User: How can a nanobody grip a surface where exposed aromatic and aliphatic side chains lie among charged groups and open strand backbone? The target is a plasmid stabilization protein from Streptomycetaceae.

Target sequence: MTWRWEYEPDQATVAGGAPAGFLAEVEKTADELVRAAEALHLHGPGFQGADEGAKHAFVSGGFFVYMVTPRSELVTIWQVTPDPLF

Starting nanobody: QVQLQESGGGLVQPGGSLRLSCAASGFTFSDALMSWVRQAPGEGREWVSGIDEDGGFATYADSVKGRFTIARDNVKNTLYLLMDSLKSDDTAVYYCAKLTTFRVGSPYRYEYSWGQGTQVTVSS

Backbone model:
């Protein structure tokens, strides 16, 4: 029903050991990303299908890798990368 | 070869505005993950903003959110940073950066390419 995000396969595998401040930024940004993905599907031709590769989002403290699966109304986070440069 | 050339910096008063540009060549700009990073005198580099390949999703550091806007023109191969409501704390060299990622090995491999930067000075 409602678009959402998850860590794939789970939080411990993807985000275990990452700094808490960085993870807070990842999760806040994932909420924004879900809203953007939902809006795209309400207003345009299908973003669809297999995204040819993983997508990246920058946050304060690093970046993360995600995939959008519109049929499941789901954003999955596959990897987080802390980097003090960010 | 990746080439990034920033321009548009200068001296402005607090509350002023600037538009930075970054001309890109040597790679397929429309496939690239782009960001702005700044470095104040005597300090480390600070990420400012990033934008995805088609401009559909942009993110900002909390210190600039609401004041700065990142944009890209994939026809002109140019990245922009529109800066409004400038403060003295925004004084820095601003770099255009390209993130390149690789799908090999663990940990996840990535690298940056940067320009030489453009100076922004906010002073009364």

Expert: It has to cover the greasy patches while giving buried polar groups partners. All structures and outcomes here are computational estimates, with no measurement behind them. Numbering runs sequentially along each chain, without an antibody scheme.

User: The start is the current lead for the first round. What does Asp52Asn in CDR2 do?

Expert: It is predicted to be harmless but brings no gain, so the lead stands. Aspartate only grazes target Lys55, while asparagine hydrogen-bonds to target Tyr66. An added bond need not improve a design.

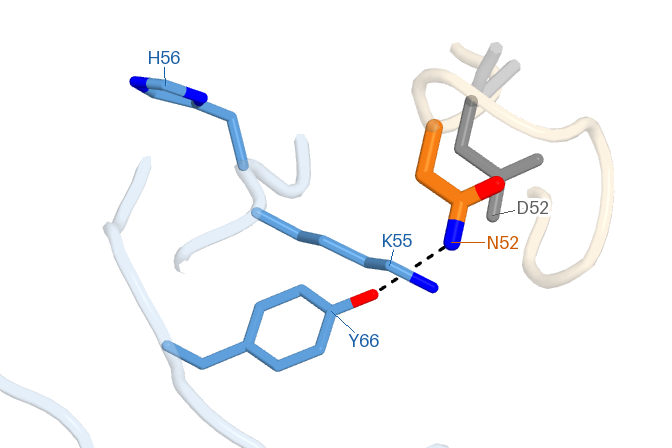
Asp52Asn is shown with the old side chain gray, the new one orange, and target Lys55, His56 and Tyr66 blue. Only one of the repeated predictions is pictured each time, with dashes for its possible hydrogen bonds; a bond that most other predictions lack is treated as absent in the text.

User: And Arg103His with Tyr108Ser, in CDR3?

Expert: The pair is predicted to be neutral and is not kept. Position 103 has little contact to lose. Ser108 gives up tyrosine's bond to target His56 and its packing against Phe63, Val65 and Gln79, but hydrogen-bonds to Gln79, which may compensate.

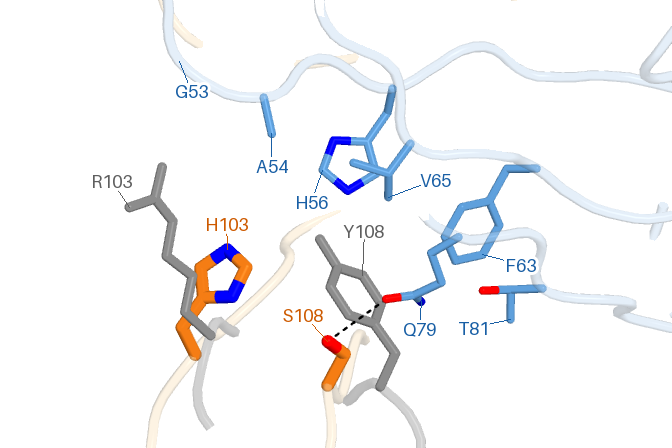
Tyr108Ser and Arg103His appear with target Ala54, His56, Phe63 and Gln79.

User: What about Phe57Leu in CDR2 with Tyr110Asp in CDR3?

Expert: Together they are predicted to be harmful, and no reliable bound structure emerges. In the lead, Phe57 lies against the target helix from Thr29 to Ala36, while Tyr110 touches target Phe63 and bonds to Asp83. Lost aromatic surface or repulsion from Asp83 could be responsible.

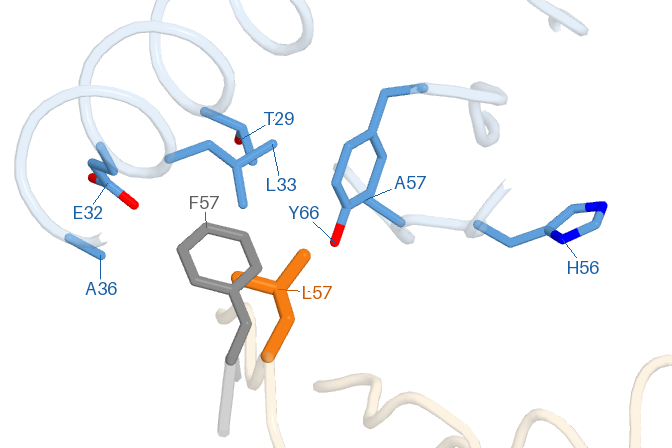
Phe57Leu is drawn with target Thr29, Glu32, Leu33 and Ala36.

User: Suppose Phe57Glu comes with Thr101Leu in CDR3?

Expert: That is also predicted to be harmful. Glu57 retains only target Leu33 from the ring's contacts, and binder Lys65 loses its salt bridge to target Glu32. Leu101 adds contact with target Phe63, so the weakened helix contact is the likelier cause, though neither replacement is isolated.

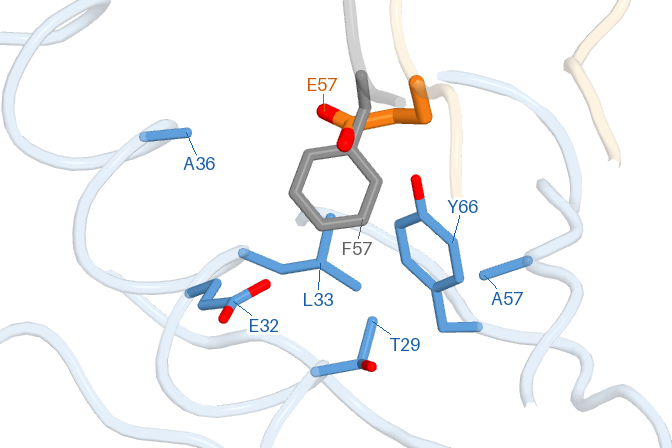
Phe57Glu faces target Thr29, Glu32, Leu33 and Ala36.

User: How does Tyr112Val in CDR3 fare?

Expert: It is predicted to be helpful and becomes the current lead. Tyrosine bonds to target Asp83 and touches Leu85 and Phe86, whereas valine keeps only Phe86. The contacts do not explain the gain, though a smaller residue might leave this target loop more room.

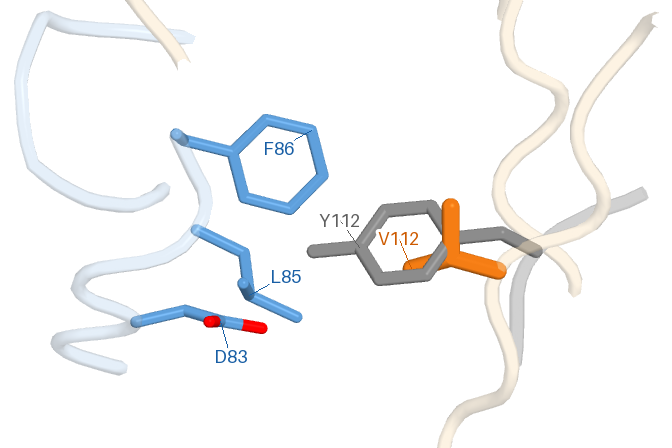
Tyr112Val sits beside target Asp83, Leu85 and Phe86.

User: What follows from Tyr108Met with Tyr110Arg?

Expert: The prediction is a harmful change. Arg110 forms a salt bridge with target Asp83, but both tyrosines' packing against target Phe63 disappears, and Met108 hardly reaches the target. The charge pair apparently cannot replace the rings.

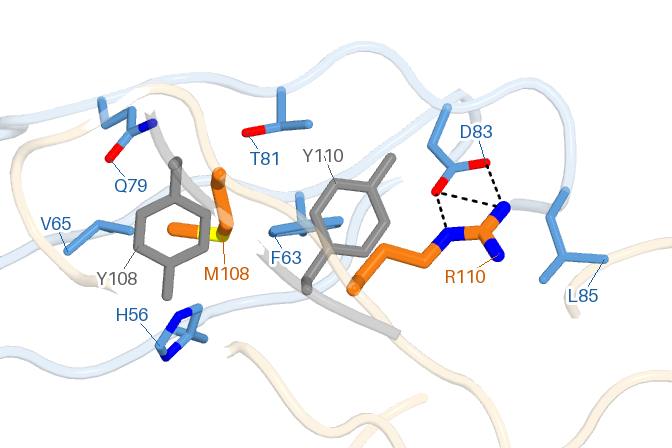
Tyr108Met and Tyr110Arg are shown with target Phe63, Thr81 and Asp83.

User: And Ser35Tyr in CDR1?

Expert: It is predicted to be harmless, leaving the lead unchanged. Tyrosine keeps serine's contact with target Phe58 and reaches Phe86, but binder Val112 loses that same Phe86, perhaps an even trade.

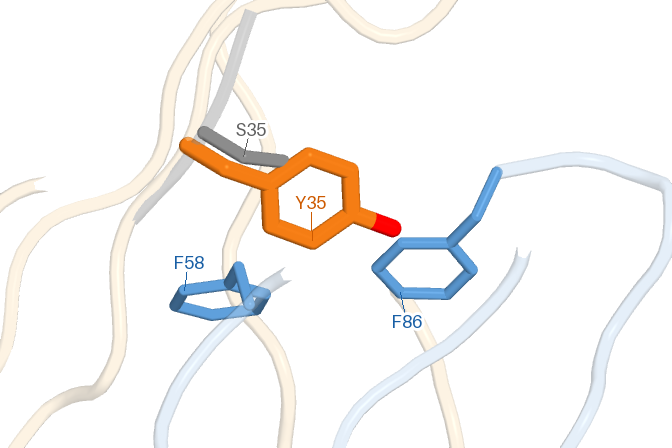
Ser35Tyr lies near target Phe58 and Phe86.

User: What if Ser35Tyr and Asp52Asn come together?

Expert: The combination is predicted to be helpful, and both join the current lead. Tyr35 now touches target Phe58 and Leu85 and bonds to the Leu85 backbone. Asn52 bonds to target Tyr66, where aspartate had no stable partner, and binder Glu53 gains bonds to target His56. Neither replacement helped separately, which suggests cooperation.

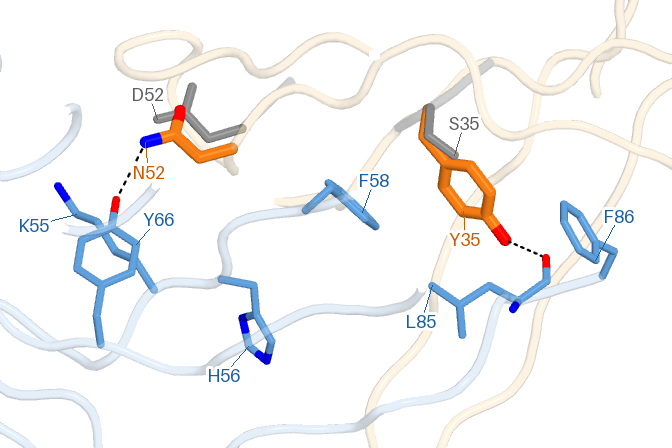
Ser35Tyr and Asp52Asn appear with target Phe58, Tyr66 and Leu85.

User: How about Tyr35Ser with Thr59Asp in CDR2?

Expert: This round is predicted to be very harmful, with no dependable placement of the binder. In the lead, Thr59 touches target Phe58 and bonds to its backbone. A charge may be poorly tolerated there, on top of losing the Tyr35 ring.

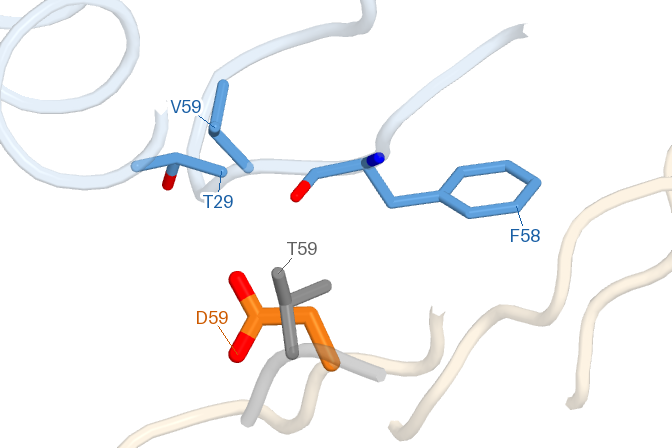
Thr59Asp is drawn beside target Thr29, Phe58 and Val59.

User: What does Val112Tyr do now?

Expert: Restoring tyrosine is predicted to be harmful. Valine touches only target Leu85 here. Tyrosine adds target Phe86 and a bond to Asp83, but binder Tyr35 loses its bond to the Leu85 backbone. The two tyrosines may compete for this loop, although valine was also preferred before Tyr35 arrived.

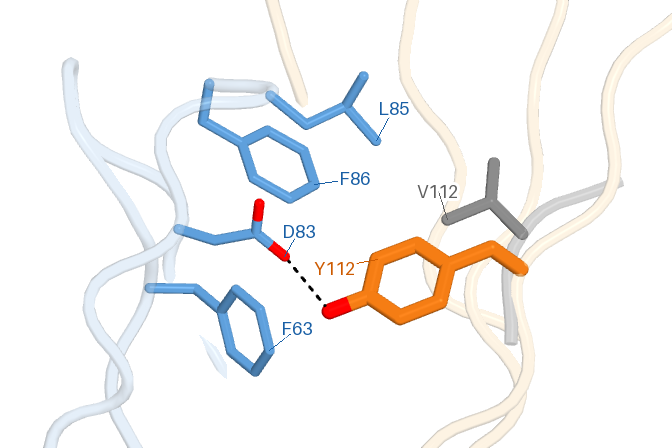
Val112Tyr is shown with target Asp83, Leu85 and Phe86.

User: And Tyr35Ser alone?

Expert: It is predicted to be harmful. Serine still touches target Phe58 but loses both the packing and the backbone bond at Leu85. The drop is smaller than with Thr59Asp included, implying that the aspartate does damage of its own.

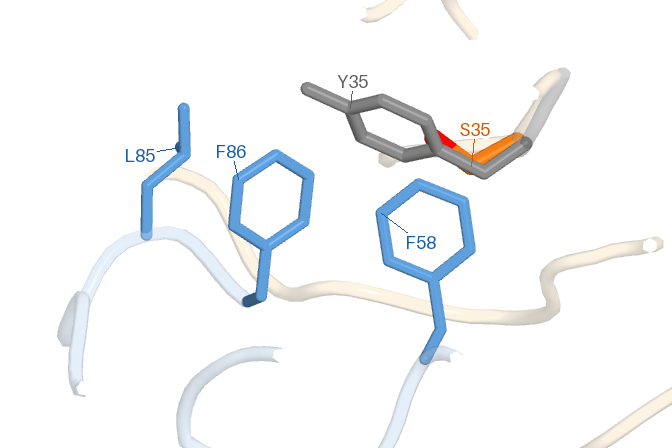
Tyr35Ser faces target Phe58, Leu85 and Phe86.

User: What about Gly50Phe and Glu53Asn, both in CDR2?

Expert: They are predicted to be severely harmful, leaving no trustworthy complex. Gly50 grazes target Phe58, so a ring may not fit there. Glu53's contact with target Lys55 and bonds to His56 are also at stake.

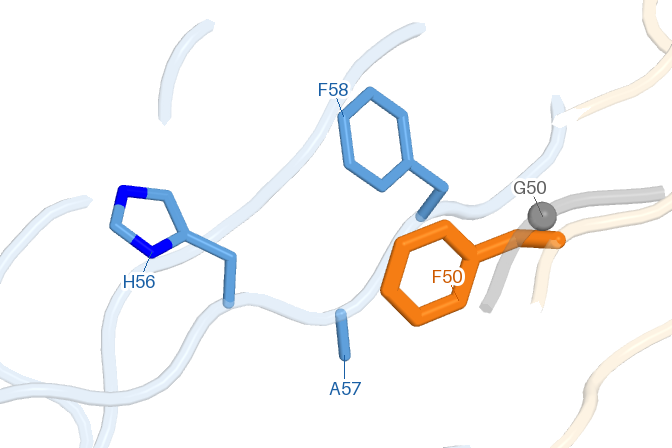
Gly50Phe appears beside target His56, Ala57 and Phe58.

User: And Gly50Ile with Thr101Leu?

Expert: Again the prediction is very harmful, with the binding geometry unresolved. Thr101 touches target His56 in the lead, as leucine did in an earlier round. Crowding at binder position 50 is therefore a plausible cause, though it never changes alone.

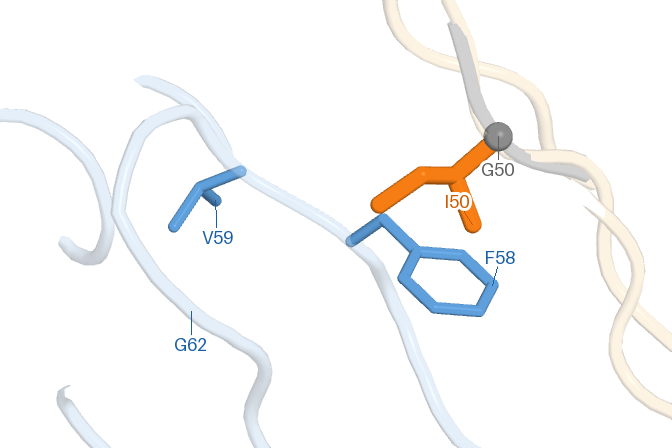
Gly50Ile, laid onto the earlier design's pose, is shown with target Phe58, Val59 and Gly62.

User: How do Leu33Glu in CDR1 and Asp54Ser in CDR2 fare?

Expert: They are predicted to be strongly harmful, and the binder shifts. Glu33 bonds to target His56 but gives up leucine's contact with Phe58, while Ser54 loses the salt bridge to target Lys55. Binder Tyr35 also leaves target Leu85. The new polar contacts apparently cannot repay these losses.

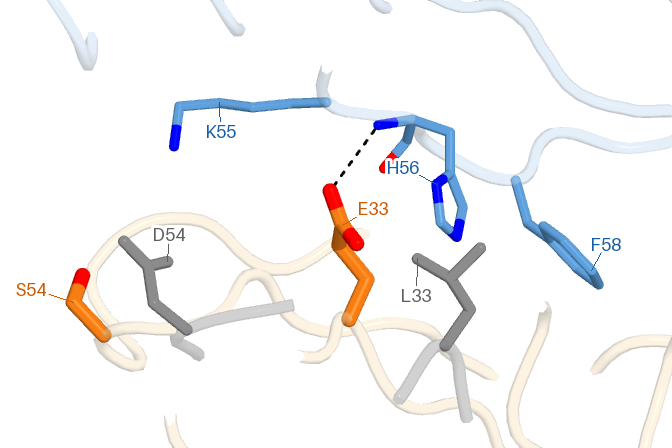
Leu33Glu and Asp54Ser are drawn with target Lys55, His56 and Phe58.

User: What of Ser30Gly in CDR1 with Tyr35Ser?

Expert: This pair is predicted to be harmful. Position 30 makes no lasting target contact either way, and Ser35 again lets go of target Leu85. That probably accounts for the result, which resembles Tyr35Ser alone.

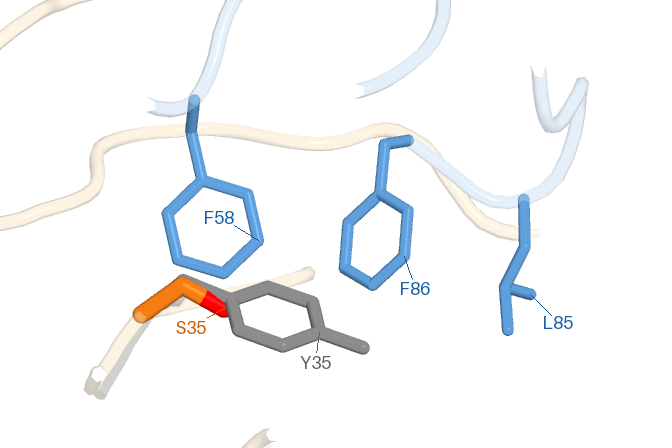
Tyr35Ser lies near target Phe58, Leu85 and Phe86.

User: And Tyr35Val with Leu99Ala in CDR3?

Expert: Shrinking both is predicted to be very harmful. Each still touches target Phe58 but loses Leu85, and position 99 also loses target Phe63. This probably leaves the hydrophobic centre underfilled.

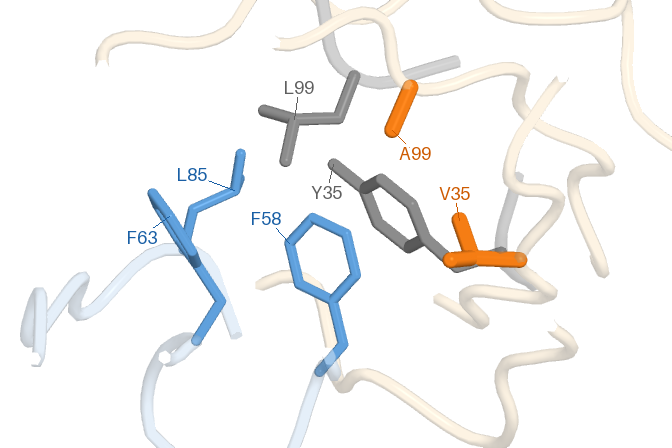
Tyr35Val and Leu99Ala appear with target Phe58, Phe63 and Leu85.

User: What happens with Glu53Gln and Leu99Tyr?

Expert: They are predicted to be highly harmful, and no credible bound arrangement results. Leu99 fits among target Phe58, Phe63 and Leu85, where tyrosine may be too large. Glutamine could also disturb Glu53's bonds to target His56.

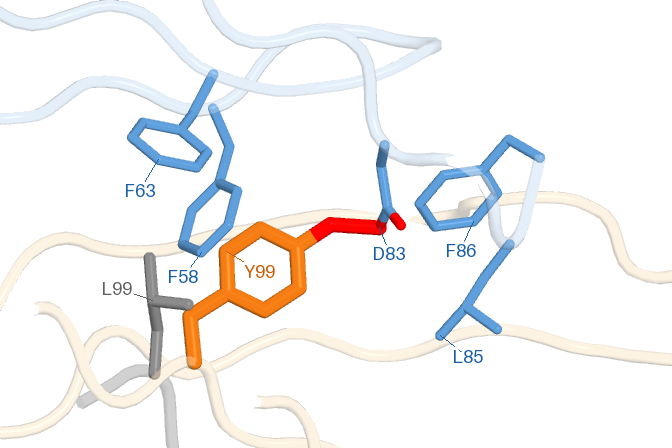
Leu99Tyr is shown among target Phe58, Phe63 and Leu85.

User: How about Asn52Gln?

Expert: It is predicted to be harmless, with no advantage, so Asn52 stays. The longer amide keeps the bond to target Tyr66 and adds one to the His56 backbone, while binder Tyr35 trades target Leu85 for Phe86. These changes may cancel.

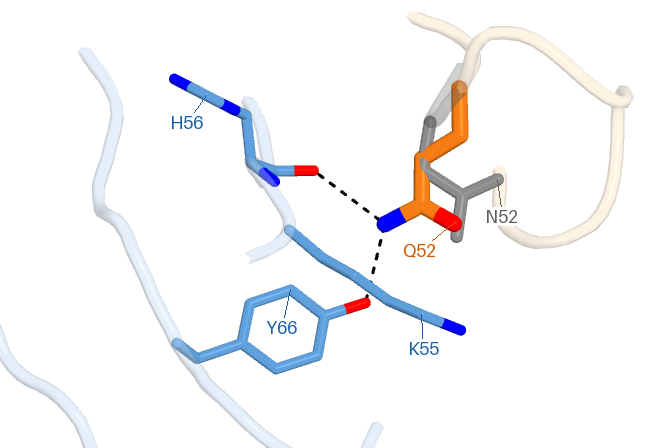
Asn52Gln sits beside target Lys55, His56 and Tyr66.

User: And the binder's Leu33Ala?

Expert: This replacement is predicted to be helpful and enters the current lead. Alanine touches target His56 and Phe58, as leucine does. Binder Tyr35 and Trp47 gain target Phe86, and binder Val37 reaches target Leu85, although Tyr35 loses its backbone bond. Less bulk may let the surfaces settle together.

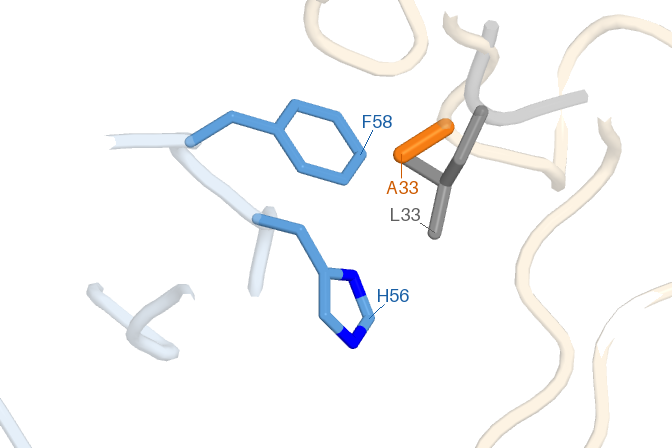
Leu33Ala is drawn with target His56 and Phe58.

User: Which design ranks highest overall?

Expert: The one carrying Leu33Ala, Ser35Tyr, Asp52Asn and Tyr112Val. It is predicted to be far better than the start, with a confidently modelled interface.

Final nanobody: QVQLQESGGGLVQPGGSLRLSCAASGFTFSDAAMYWVRQAPGEGREWVSGINEDGGFATYADSVKGRFTIARDNVKNTLYLLMDSLKSDDTAVYYCAKLTTFRVGSPYRYEVSWGQGTQVTVSS

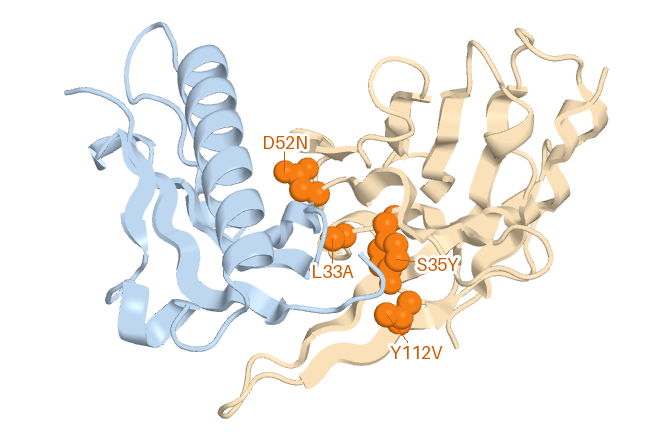
The whole final complex has the target pale blue, the binder pale orange, and side chains that differ from the start as orange spheres.

User: So what does this target want from a binder?

Expert: The predictions favor closely fitted hydrophobic cover over target Phe58, Phe63, Leu85 and Phe86. On the binder, that means a small nonpolar residue at 33, tyrosine at 35 and leucine at 99, supported by framework Val37, Trp47 and Trp114, with valine preferred to tyrosine at 112. Aromatic residues appear to suit binder position 57, against the target helix, and 110, beside target Phe63 and Asp83.

Around that centre, the favored binder has an amide at 52 for target Tyr66, Glu53 for target His56, Asp54 for target Lys55, and Thr59 for the target's strand backbone. Binder positions 103 and 108 seem more tolerant.

The predictions argue against bulk at binder position 50, a much smaller or larger residue at 99, and charges at 33, 57, 59 or 110. Those warnings come from paired replacements, so each is less certain than the preferences isolated at 33, 35 and 112.